# Fitting a helical minibinder to the sheet of a DUF4440 protein

A β-sheet surface poses an awkward chemical problem. At this site on a DUF4440 domain-containing protein from Acidobacteriota, valines, leucines, a methionine and a phenylalanine lie among aspartates and arginines. A binder must cover nonpolar surface while paying for any water it strips from the neighbouring charges.

Target sequence: MDETADEREIRELHEAGDRALMSADLKALSRIFAEDYVQHNESGKAFTKHNVLNNFRTGAIRYPSIVSTGRAIRVFGDMAVVNGSESDVVEAGGKRFEVRYVYLDVLLKRGGKWQLVASQLARSGE

Starting minibinder, 66 residues: STPEEESRILHQAIRVFGGYIEINPGKIDKAEVLRKLNSLLKAGKDLKDKEAIAMAEKQIRNVKAL

Co-folded model of the target and the binder:
């Protein structure tokens, strides 16, 4: 099964995103998240790009480990959806804990580049 | 992938994209968003997925009202 150029770019973007999250690389994260990026958690609370970046800047959250356990990419022209799952180690609130997530990302192709514009995450179990 | 799996993914895509639109009404490019919604609508029609068609059409109406 051959991966298309769009699928490869989207996969590489997600792999770079995981590395950037684990290293708290604000520059990389700022390039990956679209300016209009919004993230929703399981309870429906929304976080902007600036909220997410600020949590890393201040050290409010760290991800010592992110392990992708599944990623399915579906391209609809210049829009794409990624359904994924991951097992993360999180440091927040002075605590370190494991969380398993399922997520759905929406990406748009703008100026020939894929950008992450929306994410919804939910815990998949303990 | 099966048509049922394709429909499930399409429904999720429309819901998540709808949330993006709802949170960012002043920041969205209306023409861009309508093009994306029409692509999702086309995917729904190709699958003969009446629910996806209705969901996409609802989002199109919402965007046009902004």
């Amino acid at each position: 099964m051959d991966e298309t150029a769009d699928e490869r770019e989207i996969r590489e973007l997600h792999e770079a995103g995981d590395r950037a999250l684990m290293s708290a690389d604000l520059k990389a994260l700022s390039r990956i998240f679209a300016e209009d990026y919004v993230q929703h958690n399981e309870s429906g609370k929304a976080f902007t790009k600036h909220n997410v970046l600020n949590n890393f800047r201040t050290g409010a959250i760290r991800y010592p480990s992110i392990v992708s356990t599944g990623r399915a990419i579906r391209v609809f022209g210049d829009m794409a959806v990624v359904n994924g799952s991951e097992s993360d180690v999180v440091e927040a609130g002075g605590k370190r804990f494991e969380v398993r997530y399922v997520y759905l990302d929406v990406l748009l192709k703008r100026g020939g580049k894929w950008q992450l514009v929306a994410s919804q995450l939910a815990r998949s179990g303990e | 992938s099966t048509p049922e799996e394709e429909s499930r993914i399409l429904h999720q895509a429309i819901r998540v994209f709808g949330g993006y639109i709802e949170i960012n009404p002043g920041k969205i490019d209306k023409a861009e968003v309508l093009r994306k919604l029409n692509s999702l609508l086309k995917a729904g029609k190709d699958l003969k997925d009446k629910e996806a068609i209705a969901m996409a059409e609802k989002q199109i109406r919402n965007v046009k009202a902004l």

All structures and binding outcomes here were computed, and none was measured experimentally. The binder began with two helices against the target. Each design was made from, and compared with, the best so far, called the baseline. Mutations always refer to the binder.

## 1. F17K/K27E/E32F

In the binder, Phe17 of helix 1 rested on target Met79, loop residue Lys27 had no lasting partner, and Glu32 of helix 2 formed a salt bridge with target Arg110. The prediction judged these mutations detrimental, and the starting design remained the baseline.

No reliable pose emerged. Putting a charge against methionine and removing a salt bridge were both plausible costs, but their effects could not be separated.

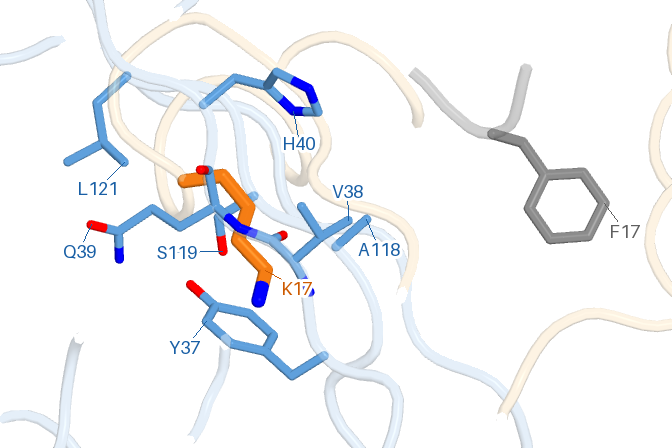
F17K overlaid on the baseline's pose, with the old side chain gray, the new one orange, and target residues including Val38, His40 and Ala118 blue. Dashes in these pictures mark polar contacts in a single prediction; the discussion ignores those that don't recur across predictions.

## 2. V16M/K27H/A43F

Binder Val16, in helix 1, touched target Leu104, Val106 and Gln120. Binder Lys27 was free, and Ala43, in helix 2, met target Phe76. Against the baseline, the predicted outcome was a wash, so nothing was carried forward.

Met16 additionally reached target Ser119, His27 stayed free, and Phe43 still met target Phe76. There appeared to be room for larger side chains, without a net reward.

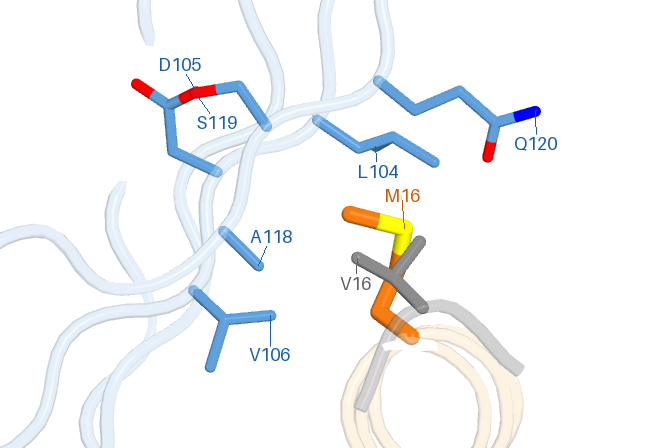
V16M beside target Leu104, Val106, Ser119 and Gln120.

## 3. I23F

Binder Ile23, at the end of helix 1, lay against target Val38 and Ala46. The mutation greatly enhanced predicted affinity, and this design became the baseline.

Phe23 kept both contacts and extended to target Thr48. As the only change, it earned the credit, probably because a broad ring covered more of the sheet than isoleucine could.

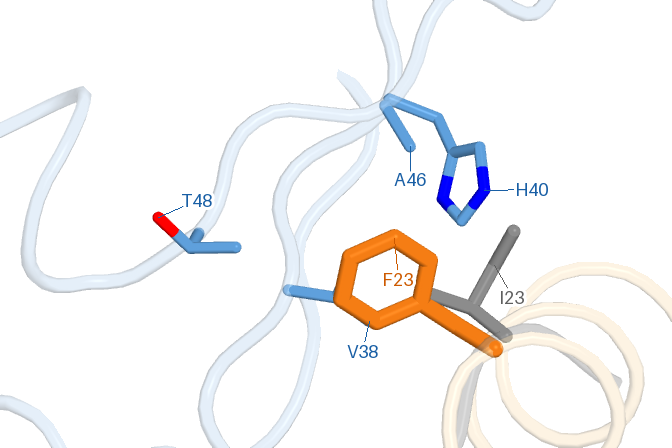
I23F with target Val38, His40, Ala46 and Thr48.

## 4. Q12K/V16S/F23N

Along helix 1, Gln12 touched target Leu104, Val16 now met target Leu104, Val106 and Ala118 through Gln120, and Phe23 covered the patch around target Val38. These mutations were expected to weaken binding severely and were dropped.

The binder could not be placed with confidence. Making two hydrophobic contact residues small and polar probably removed much of the benefit of burying this helix.

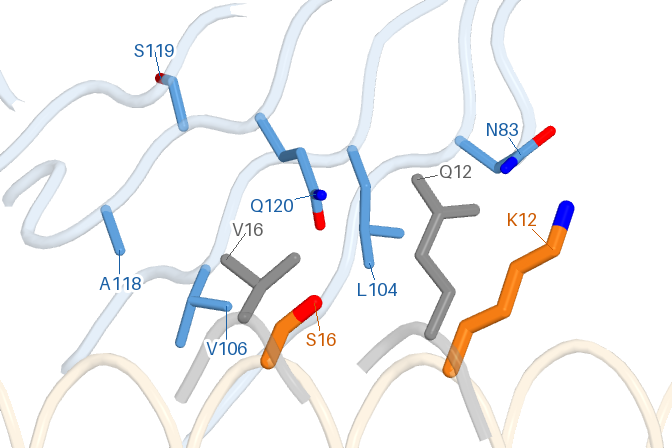
V16S and Q12K near target Asn83, Leu104, Val106 and Gln120.

## 5. I9Q/V16Q/L40F

Binder Ile9, in helix 1, leaned on target Arg74 and Asn83, Val16 sat over target Leu104 and Val106, and Leu40, in helix 2, touched target Met79. With these mutations in place, the binder was predicted to hold far more loosely.

No dependable pose was available to explain why. The glutamines may have brought unsatisfied amides into the interface, or the phenylalanine may have crowded it.

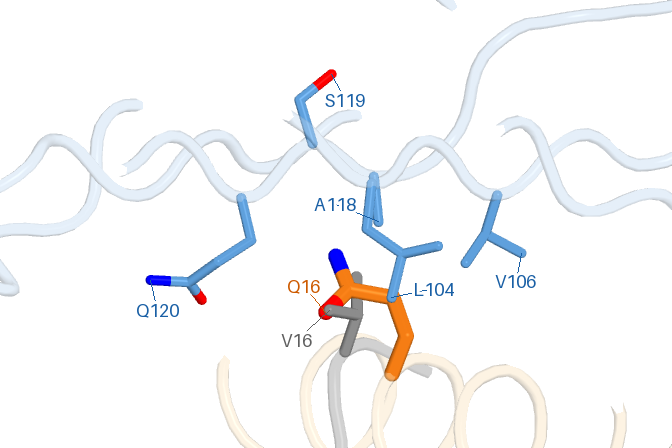
V16Q among target Leu104, Val106, Ala118, Ser119 and Gln120.

## 6. Q12M/V16I/S39A

Binder Gln12 and Val16 shared target Leu104, while Ser39, in helix 2, grazed target Phe76. The computed verdict was strongly detrimental, and the baseline stood.

Met12 and Ala39 kept their predecessors' contacts, whereas Ile16 lacked valine's contacts with target Ala118 and Ser119. Isoleucine's shape may have fitted poorly, though size alone was an unlikely cause, since flexible methionine had been tolerated in design 2. These modest differences did not fully explain so large a loss.

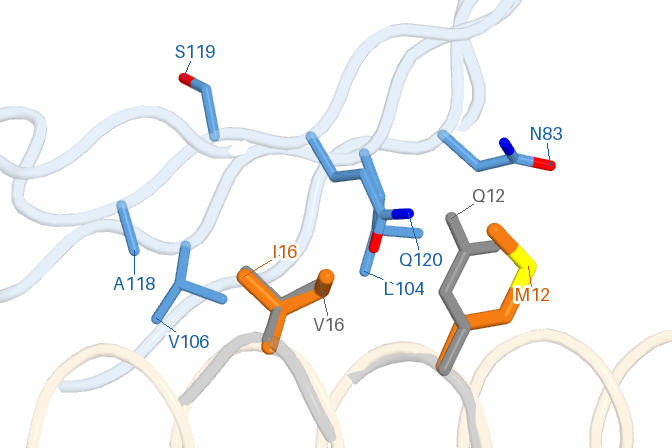
V16I and Q12M with target Leu104, Val106, Ala118 and Ser119.

## 7. A13E/E32L/L40V

Binder Ala13, in helix 1, nestled against target Val81 and Leu104, Glu32 paired with target Arg110, and Leu40 touched target Met79. Relative to the baseline, the modelled outcome was a large loss.

The prediction settled on no convincing arrangement. A carboxylate in alanine's nonpolar niche was a likely cost, although the missing salt bridge and shortened leucine could also have contributed.

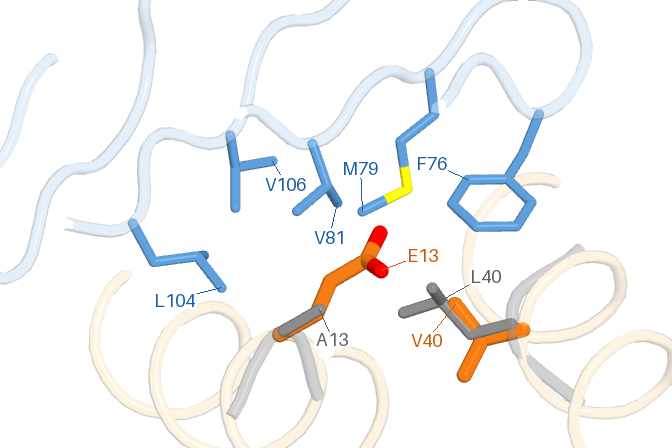
A13E and L40V overlaid on the baseline's pose near target Phe76, Met79, Val81 and Leu104.

## 8. Y20F

Binder Tyr20, in helix 1, lay against target Asp36, Val38 and Val117 and hydrogen-bonded to target Asp36 and Arg110. The mutation sharply reduced predicted affinity.

Phe20 preserved the packing and even added target Ala118, but both hydrogen bonds disappeared. Because the two residues differ only by a hydroxyl, which can both donate and accept a hydrogen bond, that link to two charged partners appeared to be crucial.

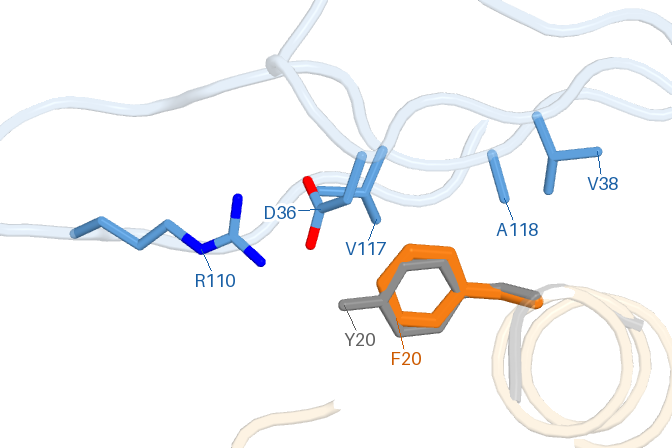
Y20F with target Asp36, Val38, Arg110, Val117 and Ala118.

## 9. H11R/Q12H/S39R

Binder His11, in helix 1, had no persistent contact, Gln12 touched target Leu104, and Ser39 only brushed target Phe76. Together the mutations were expected to strengthen binding, and all three joined Phe23 in the baseline.

Arg11 remained unengaged. His12 kept target Leu104 and hydrogen-bonded to target Gln120, which binder Val16 ceased to touch. Arg39 lay along target Phe76, hydrogen-bonded to its backbone and formed a salt bridge with target Asp78. Arginine's reach seemed well suited to that acidic loop, but no mutation was tested alone.

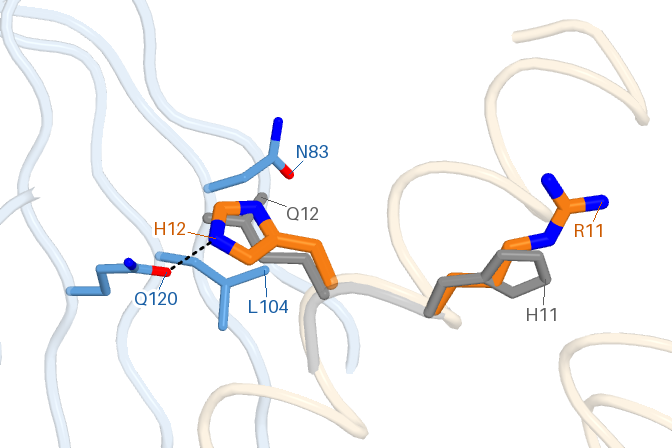
Q12H and H11R with target Asn83, Leu104 and Gln120.

## 10. H12F

Binder His12 touched target Leu104 and hydrogen-bonded to target Gln120. With phenylalanine in its place, the binder was predicted to bind about as before, so histidine stayed.

Phe12 contacted target Tyr103, Leu104 and Gln120, and binder Arg8 gained a hydrogen bond to target Asn83. Histidine's hydrogen bond thus seemed replaceable, perhaps offset by these new contacts.

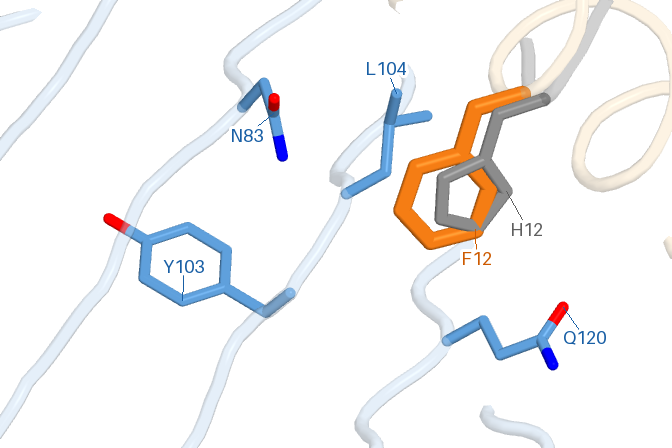
H12F beside target Asn83, Tyr103, Leu104 and Gln120.

## 11. A13L/E32R/L40K

Binder Ala13 faced target Val81 and Leu104, Glu32 paired with target Arg110, and Leu40 rested on target Met79. The prediction found this design strongly detrimental.

Without a trustworthy pose, the reasons remained conjecture. Leucine may have overfilled alanine's space, arginine could have repelled target Arg110, and lysine would have brought charge to a nonpolar contact.

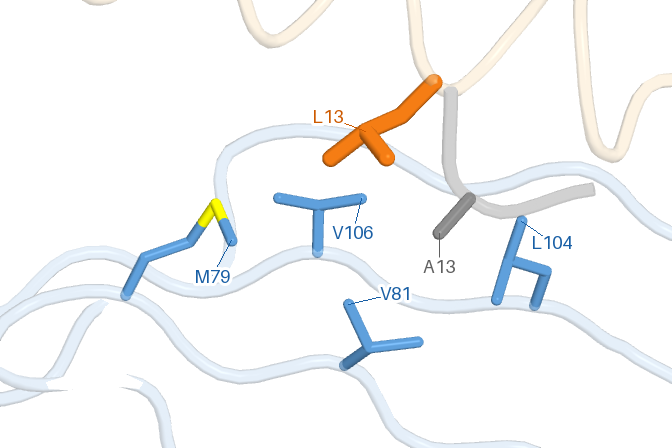
A13L near target Met79, Val81, Leu104 and Val106.

## 12. E6Q/N24R/A43I

Binder Glu6, early in helix 1, formed a salt bridge with target Arg74. Loop residue Asn24 hydrogen-bonded to the backbone of target Asp36, and Ala43 skimmed target Phe76. The computed outcome was a large loss against the baseline.

The binder's placement became uncertain. Disturbing polar contacts at both ends of helix 1 may have been responsible.

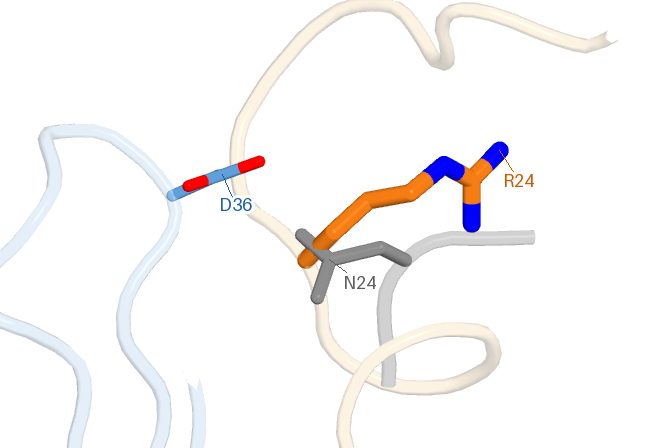
N24R beside target Asp36.

## 13. H12L/G19N/Y20R

In helix 1, His12 hydrogen-bonded to target Gln120, Gly19 lightly met target Val38 and His40, and Tyr20 linked target Asp36 and Arg110. The mutations reduced predicted affinity and were not kept.

Leu12 retained only target Leu104, while Asn19 settled against target His40. Arg20 formed a salt bridge with target Asp36 but sat near the like charge of target Arg110, and binder Asn24 lost its hydrogen bond. Arginine apparently satisfied one of tyrosine's partners while opposing the other.

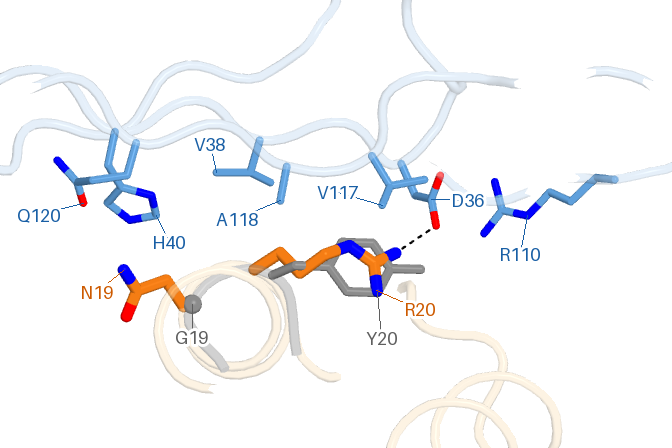
Y20R and G19N with target Asp36, Val38, His40 and Arg110.

## 14. Y20A

Binder Tyr20 supplied a ring against target Val38 and Val117 as well as its two hydrogen bonds. Trimming it to alanine was expected to weaken binding greatly.

Ala20 made only glancing contact with target His40, Val117 and Ala118, and binder Asn24 again lost its hydrogen bond. A methyl group evidently could replace neither the packing nor the polar link.

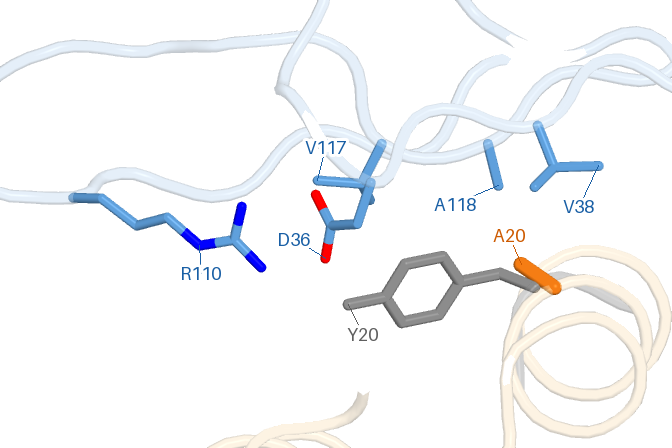
Y20A with target Asp36, Val38, Arg110 and Val117.

## 15. N24L

Binder Asn24 reached from its loop to hydrogen-bond with the backbone of target Asp36. Once leucine replaced it, the binder was predicted to bind much more loosely.

Leu24 still touched target Asp36 but made no hydrogen bond, and small packing gains elsewhere did not compensate. The residues are similar in size, so the amide's chemistry probably mattered.

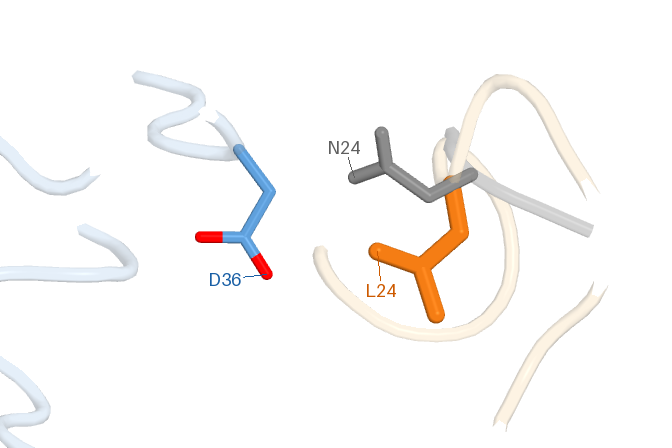
N24L next to target Asp36.

## 16. K36M

Binder Lys36, in helix 2, stretched across target Asp78, Met79 and Leu108, forming a salt bridge with the aspartate. The computed verdict was beneficial, and the mutation entered the baseline.

Met36 kept all three packing contacts. Binder Arg35 now paired with target Asp78, and binder Glu32 gained contact with target Leu108. Methionine likely suited this largely nonpolar spot, while neighbouring arginines satisfied the aspartate.

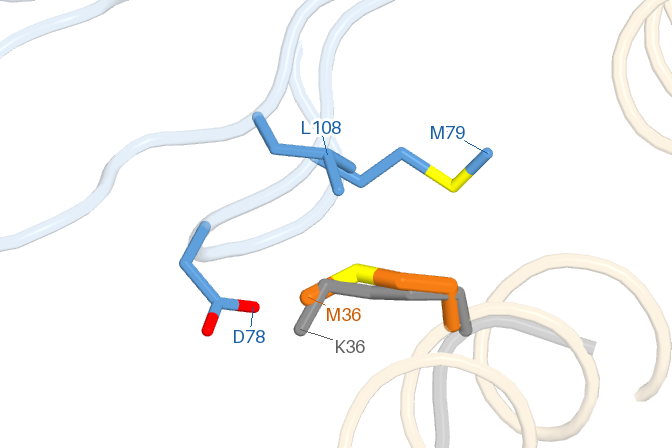
K36M with target Asp78, Met79 and Leu108.

## The resulting binder

Design 16 was the best overall. It carried H11R/Q12H/I23F/K36M/S39R and was predicted to bind far better than the start, with a confidently modelled interface.

Final sequence: STPEEESRILRHAIRVFGGYIEFNPGKIDKAEVLRMLNRLLKAGKDLKDKEAIAMAEKQIRNVKAL

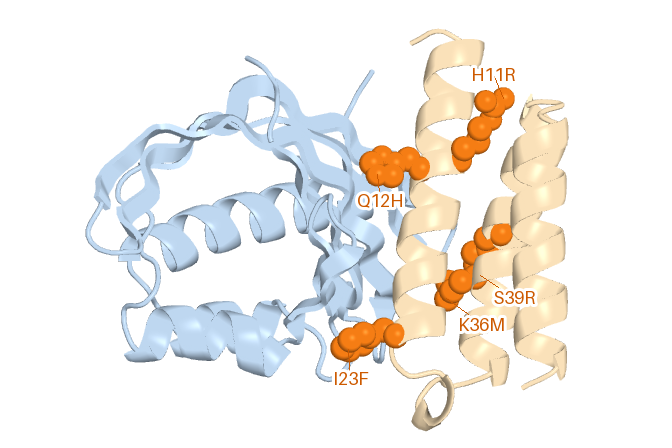
The whole final complex, with the target pale blue, the binder pale orange, and side chains changed from the start as orange spheres.

## What this target wants from a binder

The predictions most clearly favored two binder aromatics: phenylalanine at 23, covering target Val38, Ala46 and Thr48, and tyrosine at 20, linking target Asp36 and Arg110. They also preferred methionine to lysine at 36 and asparagine to leucine at 24, although that asparagine's hydrogen bond was not evident in the final model. Histidine and phenylalanine served about equally at 12.

Combined mutations gave less certain guidance. They favored keeping the binder's Ala13 small and Ile9, Val16, Phe17 and Leu40 nonpolar. Around that core they favored complementary charges, with binder Glu6 facing target Arg74, Glu32 facing target Arg110, and Arg39 facing target Asp78.

The changes to avoid, according to the predictions, were polar or charged residues in the hydrophobic core, positive charge beside target Arg110, and seemingly conservative swaps that removed the hydrogen-bonding groups at binder positions 20 and 24.